User: Which surface does this nanobody cover on its target, an Undibacterium protein containing a flagellar motor switch protein FliG C-terminal domain?

Target: MTEIVIDTGAKPVQDTSNLIDIGPFFDRFGAAKMAVLMSTDPVVQAILRDVQVRKWIDLSRQDVADSLTYITTKVPALTPEIVANVIHLPVEESENMALKKLYFS

Starting nanobody: QVQLQESGGGSVQAGGSLRLSCVASGSDFILFYWDWYRQAPGKQRELVAGINFFGRIIYGDFVKGRFTISRDNAKNTVYLQMDSLKPEDTAVYYCAASQGFFTRESPDYWGHGTQVTVSS

Co-folded model of the target and the binder:
């Protein structure tokens, strides 16, 4: 833990509650996961490649929502309802355990 | 790989207007974010406006409707129309861009900057 709290009574922000590991992020697509991964749309593939090189996904970011919305326009199996669940369901301990151990311990 | 070049800066009286341009050059690139930042002496660099690949536009709070970002894909150019300029807008304005959608906070490419000076 490299957190620094000095004389302010407040901690640096270490909120991991919206951070999800990459594998669990893809798993949230549920039945749509393979259709997304197999999409032939080059922008969808660029988004997925960039996701795969991140340490985690921050579900609170607008660019995550925008990218998922774009994917719904190219991959019918990824519905707006699934996207809403991907973004808004609380992150479970099993879904961010790796990033917590690797980067926040 | 990708180079960004700003133009259109200069001096203007308060209440005036300027239009900044930024041309991107290079090969085989998609810019996911294309942004304008500014930095006044002794201050931190701050986001002025941004446009992402999907057309979402954001503005810094201080803009308050005075600036407009737009893009021309045929010319690989992004513009910043700055109206109702104030002395507080005096800064070096930078064009910045990212190829990845998670890199807005740390853009991949920066221009050299163009000076905007607003006199009272």
């Amino acid at each position: 833990m490299t957190e620094i709290v000095i004389d302010t009574g407040a901690k640096p922000v270490q909120d991991t509650s919206n951070l999800i590991d990459i594998g669990p992020f893809f798993d949230r697509f549920g039945a749509a996961k393979m259709a997304v991964l197999m999409s032939t749309d080059p922008v969808v593939q660029a988004i997925l490649r960039d996701v795969q090189v991140r340490k985690w996904i921050d579900l609170s970011r607008q660019d995550v929502a925008d990218s998922l919305t774009y994917i719904t326009t190219k991959v019918p199996a990824l519905t707006p309802e699934i996207v809403a669940n991907v973004i808004h369901l609380p992150v479970e301990e099993s879904e961010n355990m790796a990033l917590k151990k690797l980067y926040f311990s | 790989q990708v180079q960004l070049q700003e133009s259109g800066g200069g001096s203007v009286q308060a209440g005036g207007s300027l239009r900044l341009s930024c041309v991107a050059s290079g090969s085989d690139f998609i810019l996911f974010y294309w942004d304008w930042y500014r930095q006044a002496p002794g201050k931190q660099r701050e986001l002025v406006a941004g446009i992402n690949f999907f057309g979402r536009i954001i503005y810094g709070d201080f803009v308050k409707g005075r600036f407009t970002i737009s893009r021309d894909n045929a010319k690989n150019t992004v513009y910043l129309q700055m109206d109702s300029l104030k002395p507080e807008d005096t800064a070096v304005y930078y064009c910045a861009a990212s190829q990845g959608f998670f890199t807005r906070e740390s853009p991949d490419y920066w221009g050299h900057g163009t000076q905007v000076t607003v006199s009272s």

Reply: It covers two helical stretches, around the target's Val43 to Val51 and Gln62 to Tyr70, plus the loop residues Arg54 and Arg61. The surface mixes hydrophobic side chains with the acidic Asp50, Asp63 and Asp66. Both chains are numbered sequentially, without an antibody scheme. All structures and binding outcomes here are computer predictions, not measurements.

User: What happens when the binder takes F53P and E105G?

Reply: The variant ranks worse, so the starting design stays. Phe53 in CDR2 rests against the target's Val43, and Glu105 in CDR3 forms a salt bridge with its Arg61. With the ring and charge gone, no reliable binding pose emerges, and either loss could be responsible.

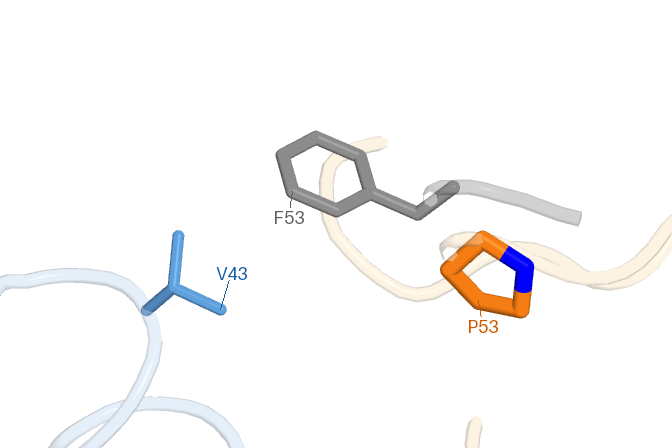
F53P beside the target's Val43, with the old side chain gray, the new one orange and target residues blue, as in all close-ups. Only one of the repeated predictions is pictured each time, with dashes for its possible hydrogen bonds; the text follows the consensus of the predictions, so the two can differ.

User: And F53L, R56G and E105D together?

Reply: Predicted affinity decreases, and the set is dropped. The pose is uncertain. Leucine and aspartate keep their predecessors' general chemistry, whereas glycine removes CDR2's Arg56, which lies along the target's Gln62 and pairs with its Asp66. That loss is a plausible cause, but it is not isolated.

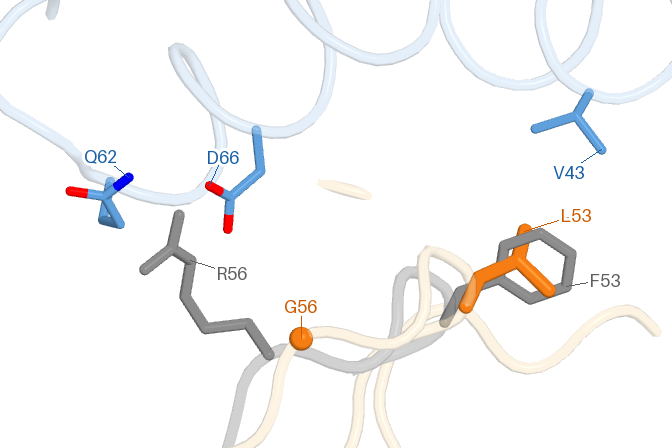
R56G and F53L with the target's Val43, Gln62 and Asp66.

User: What does F54E do alone?

Reply: It is expected to reduce affinity and is not kept. Phe54 in CDR2 nestles against the target's Asp66, Ser67 and Tyr70, while the glutamate variant cannot be placed with confidence. It probably suffers from both losing the ring and bringing negative charge near Asp66.

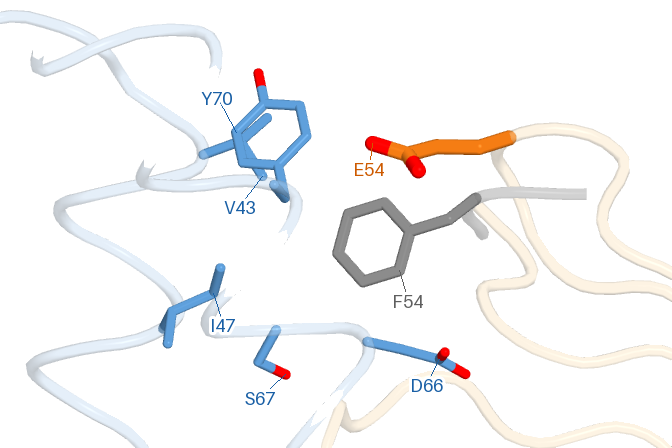
F54E among the target's Val43, Ile47, Asp66, Ser67 and Tyr70.

User: How about Y33L, N52H and G100H?

Reply: This variant ranks worse and is set aside. Tyr33 in CDR1 and Asn52 in CDR2 hydrogen bond to the target's Asp63 and Asp66 respectively, and Gly100 in CDR3 grazes its Asp50. No dependable pose remains to distinguish lost bonds from crowding.

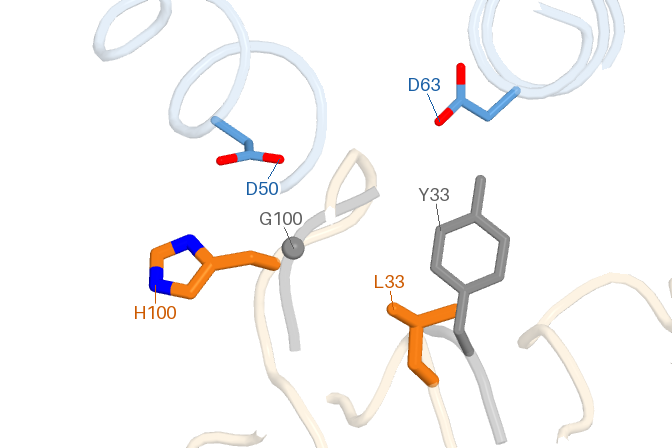
G100H and Y33L near the target's Asp50 and Asp63.

User: What about F32P with G100S?

Reply: Predicted affinity increases, making this the best design so far. Ser100 adds a hydrogen bond to the target's Asp50, which suits a small hydroxyl side chain. In CDR1, Pro32 gives up phenylalanine's faint contact with the target's Ser67. The binder's Phe54 also reaches Ile47, while its Tyr33 loses the bond to Asp63. Neither mutation can take sole credit.

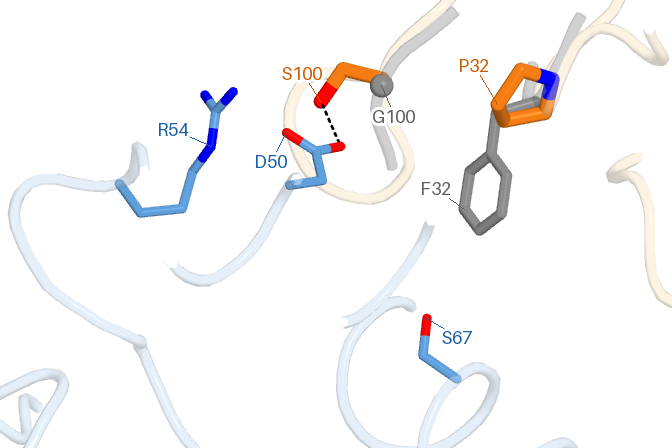
G100S and F32P with the target's Asp50, Arg54 and Ser67.

User: From there, what do S100Y and T103K do?

Reply: They are expected to reduce affinity and are discarded. Tyr100 only brushes the target's Asp50, losing serine's bond. In CDR3, Lys103 turns light contacts into backbone hydrogen bonds with the target's Arg61 and Asp63. The binder's Phe101 gains Val43, but its Phe102 loses a backbone bond to Arg61. Tyrosine may be too large here.

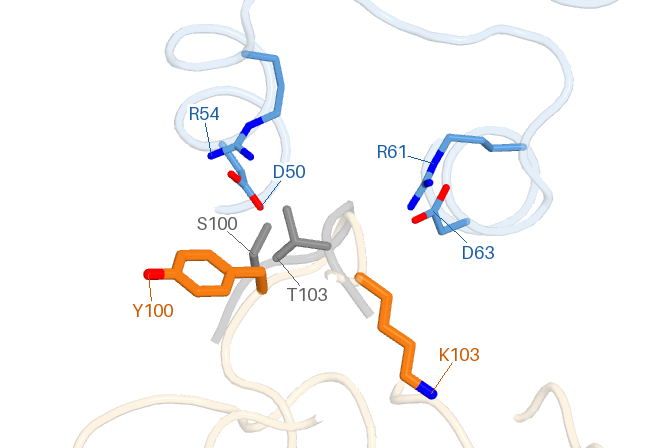
T103K and S100Y with the target's Asp50, Arg54, Arg61 and Asp63.

User: And F53H?

Reply: It ranks worse, so Phe53 stays. Histidine hardly reaches the target's Val43, suggesting that a smaller, more polar ring is a poor partner for this hydrophobic spot.

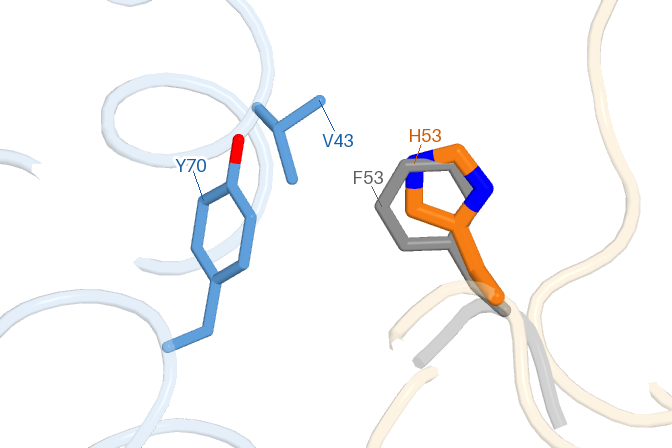
F53H near the target's Val43 and Tyr70.

User: What comes of R56S with S100K?

Reply: Predicted affinity decreases sharply, and neither is kept. The mutations remove the binder's Arg56 salt bridge to Asp66 and its Ser100 hydroxyl bond to Asp50, leaving no trustworthy pose. Lysine could in principle pair with aspartate, but nothing suggests it compensates.

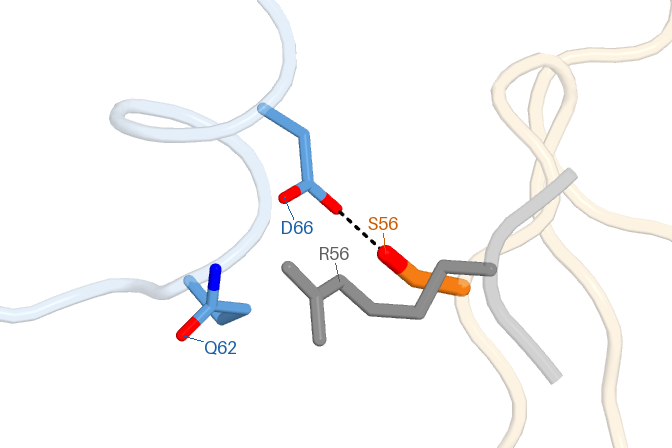
R56S beside the target's Gln62 and Asp66.

User: How do N52W and F101M fare?

Reply: The variant ranks far worse and is dropped. Asn52 bonds to the target's Asp66, while Phe101 in CDR3 covers its Ala46 and Ile47 and makes a backbone bond to Asp50. The new pose is unresolved. Tryptophan may crowd the interface, or flexible methionine may replace the flat ring poorly.

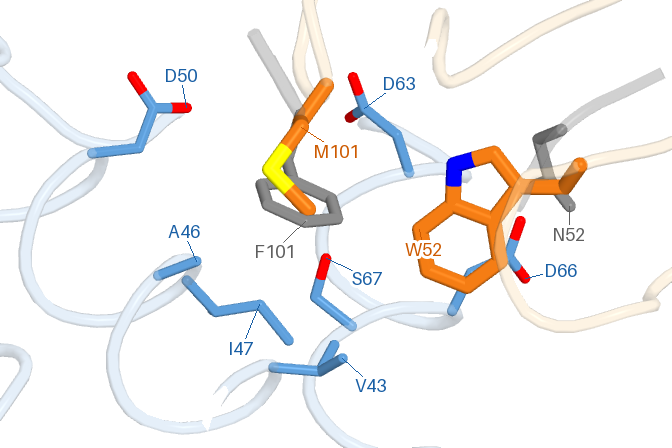
F101M and N52W with target residues including Ala46, Ile47, Asp50 and Asp66.

User: What does T103G do?

Reply: Predicted affinity is essentially unchanged, and Thr103 stays. Threonine skims the target's Arg54, Arg61 and Asp63. Glycine makes a backbone bond to Asp63 while the binder's Phe102 loses one to Arg61, possibly an even trade.

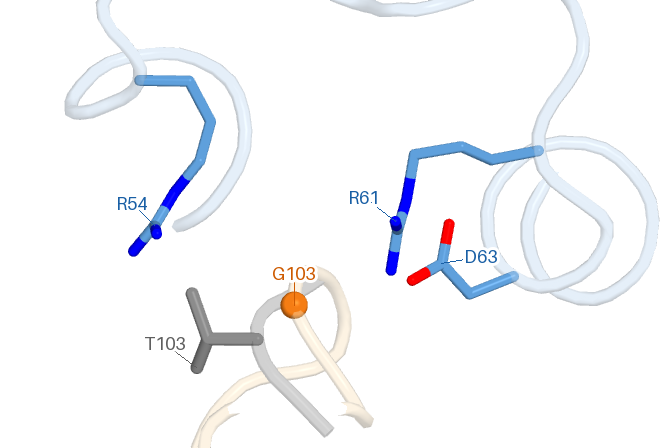
T103G with the target's Arg54, Arg61 and Asp63.

User: And F53N?

Reply: It is expected to reduce affinity and is not adopted. Asparagine loses hold of the target's Val43, again suggesting a need for hydrophobic contact. The binder's Arg56 also fits less closely against Asp66, and its Glu105 approaches the like-charged Asp63.

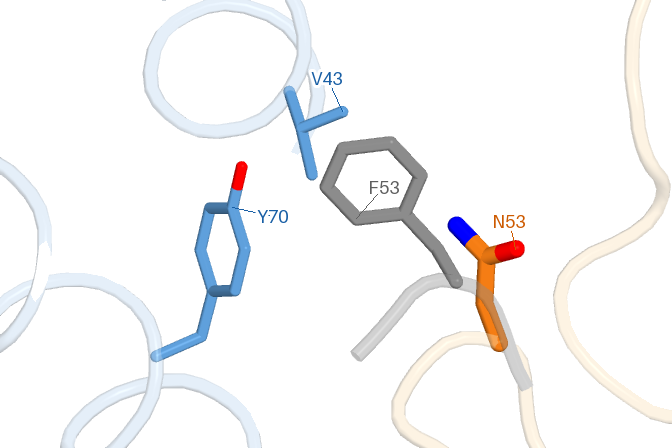
F53N near the target's Val43 and Tyr70.

User: What about Y33R?

Reply: It ranks better and becomes the best design so far. Tyr33 by now only grazes the target's Asp63, and arginine makes no lasting contact, so the contacts don't explain the gain. Longer-range attraction to the acidic surface is one possibility.

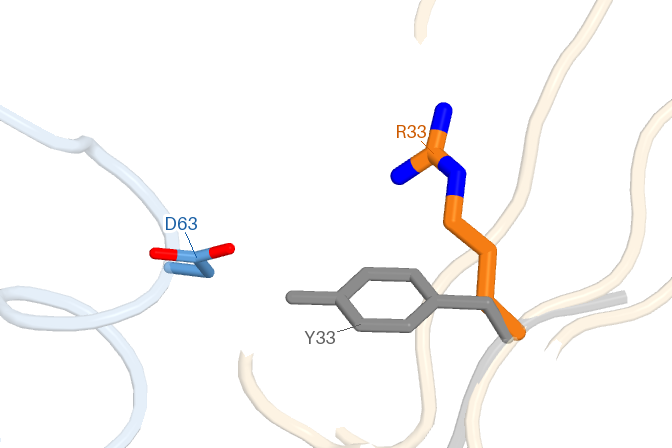
Y33R near the target's Asp63.

User: With Arg33 in place, what does T103G do?

Reply: Here predicted affinity decreases, so it is not kept. In this background Thr103 makes backbone bonds to the target's Arg61 and Asp63, which glycine reduces to light contacts. The binder's Ser100 also loses its bond to Asp50. Glycine's effect seems to depend on how the loop sits.

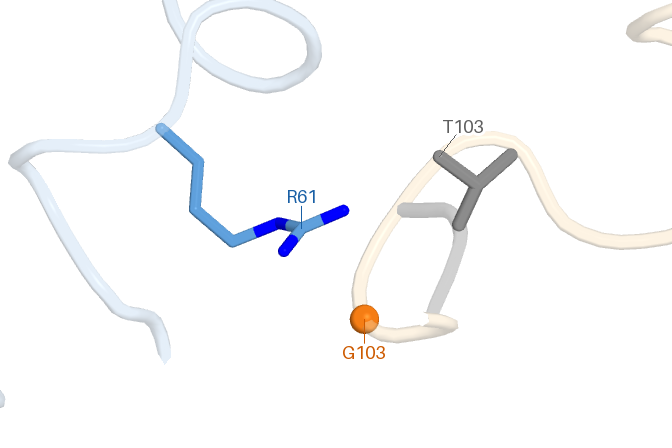
T103G near the target's Arg61, with the old binder overlaid on the new pose.

User: And I30V alongside T103G?

Reply: The pair ranks worse and is dropped. Neither isoleucine nor valine at CDR1 position 30 holds a target contact here. Gly103 keeps both backbone bonds, but the binder's Ser100 again loses its bond to Asp50, which may contribute.

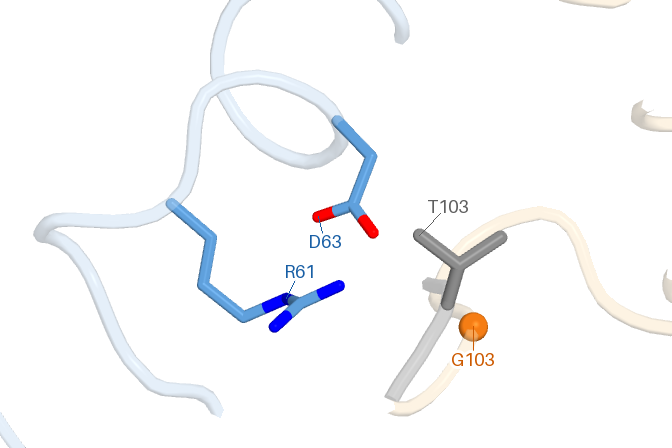
T103G with the target's Arg61 and Asp63, the old binder overlaid on the new pose.

User: What about P32Y with T103G?

Reply: Predicted affinity decreases greatly, and both are discarded. Tyr32 brushes the target's Ala46, where proline has no regular contact, and Gly103 keeps only the Asp63 bond. The binder's Phe54 loses Ile47, Ser100 loses its Asp50 bond, and Phe102 loses Arg54. Since the drop exceeds that of T103G alone, tyrosine probably adds harm, perhaps by reshaping CDR1.

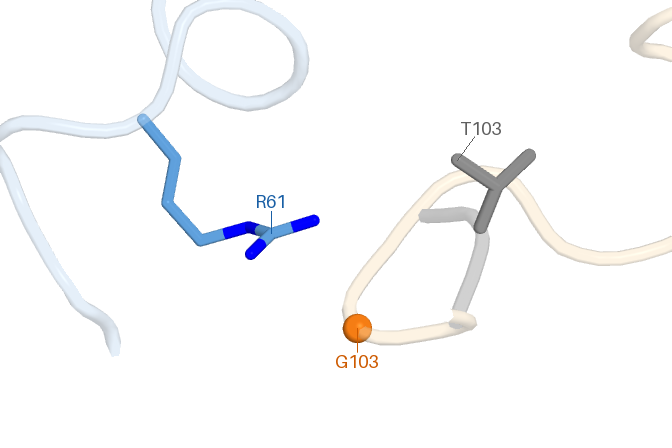
T103G near the target's Arg61, with the old binder superimposed on the new pose.

User: How do N52T, F53I and T103G fare together?

Reply: They are expected to enhance affinity, giving the best design so far. Ile53 preserves contact with the target's Val43, which the binder's Phe54 now reaches too. Against that, Thr52 gives up the Asp66 bond, Gly103 retains only its Asp63 bond, Ser100 loses its Asp50 bond and Phe102 loses Arg54. Because T103G alone ranks worse in this background, the CDR2 mutations probably matter, though their shares are unknown.

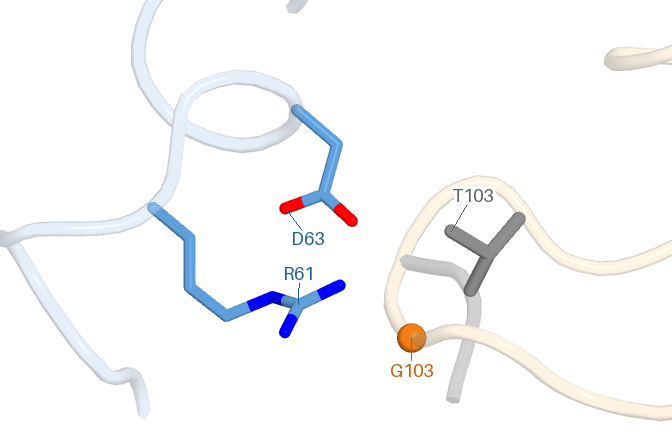
T103G with the target's Arg61 and Asp63.

User: What do L31I and W34L do?

Reply: Predicted affinity increases, and this becomes the best design so far. Neither CDR1 position has a persistent target contact before or after, so any effect is presumably indirect, perhaps through loop shape.

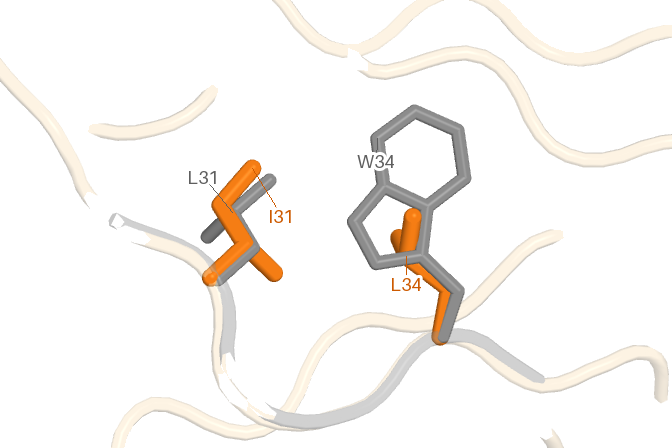
L31I and W34L, with no target residue close enough to be drawn.

User: And I30T with S100N?

Reply: The variant ranks far worse and is not kept. By now the binder's Ile30 rests on the target's Pro42 and Val43, and its Ser100 bonds to Arg54. Threonine loses that hydrophobic contact, and asparagine only skims Asp50 and Arg54. Either loss may matter, and renewed contact between the binder's Ile53 and Val43 does not compensate.

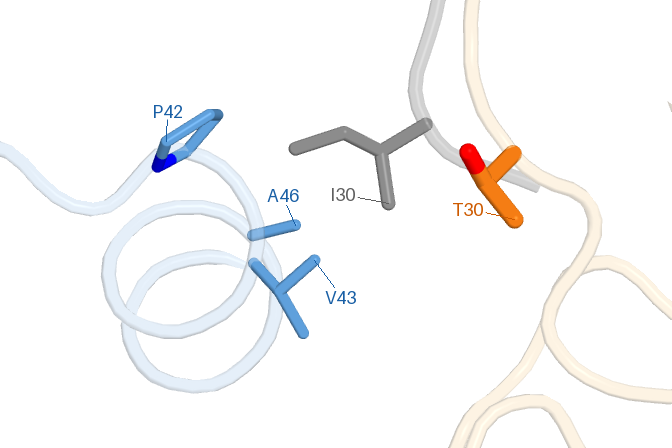
I30T near the target's Pro42, Val43 and Ala46.

User: Which design is best overall?

Reply: The one carrying L31I, F32P, Y33R, W34L, N52T, F53I, G100S and T103G. It ranks far better than the start, with a confidently predicted interface.

Final nanobody: QVQLQESGGGSVQAGGSLRLSCVASGSDFIIPRLDWYRQAPGKQRELVAGITIFGRIIYGDFVKGRFTISRDNAKNTVYLQMDSLKPEDTAVYYCAASQSFFGRESPDYWGHGTQVTVSS

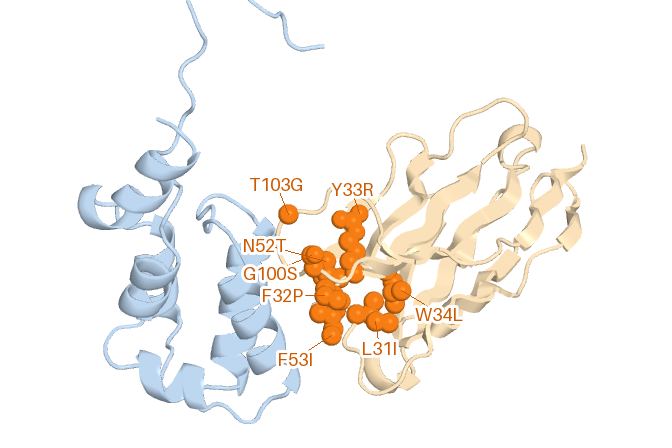
The final complex, with the target pale blue, the binder pale orange and side chains that differ from the start as orange spheres.

User: What does this target want from a binder?

Reply: The predictions favor hydrophobic cover for its helices. The binder's Phe54 spans Val43, Ile47, Asp66, Ser67 and Tyr70. Phe101 covers Val43, Ala46, Ile47 and Asp50, Phe102 covers Asp50, Val51, Asp63, Val64 and Ser67, and Ile30 rests on Pro42 and Val43.

Around these, they favor a positive Arg56 against the target's Asp66, a small hydrogen-bonding serine at 100 near Asp50 and Arg54, and backbone bonds from binder positions 101 and 103 to Asp50 and Asp63. Positions outside the interface, such as Arg33, can matter too.

They disfavor glutamate at 54 and polar residues at 53. Removing Arg56, enlarging Ser100, putting tyrosine at 32 or making Ile30 polar also looks unfavorable, though each appears only in combination. Glycine at 103 accompanies a predicted gain only alongside Thr52 and Ile53.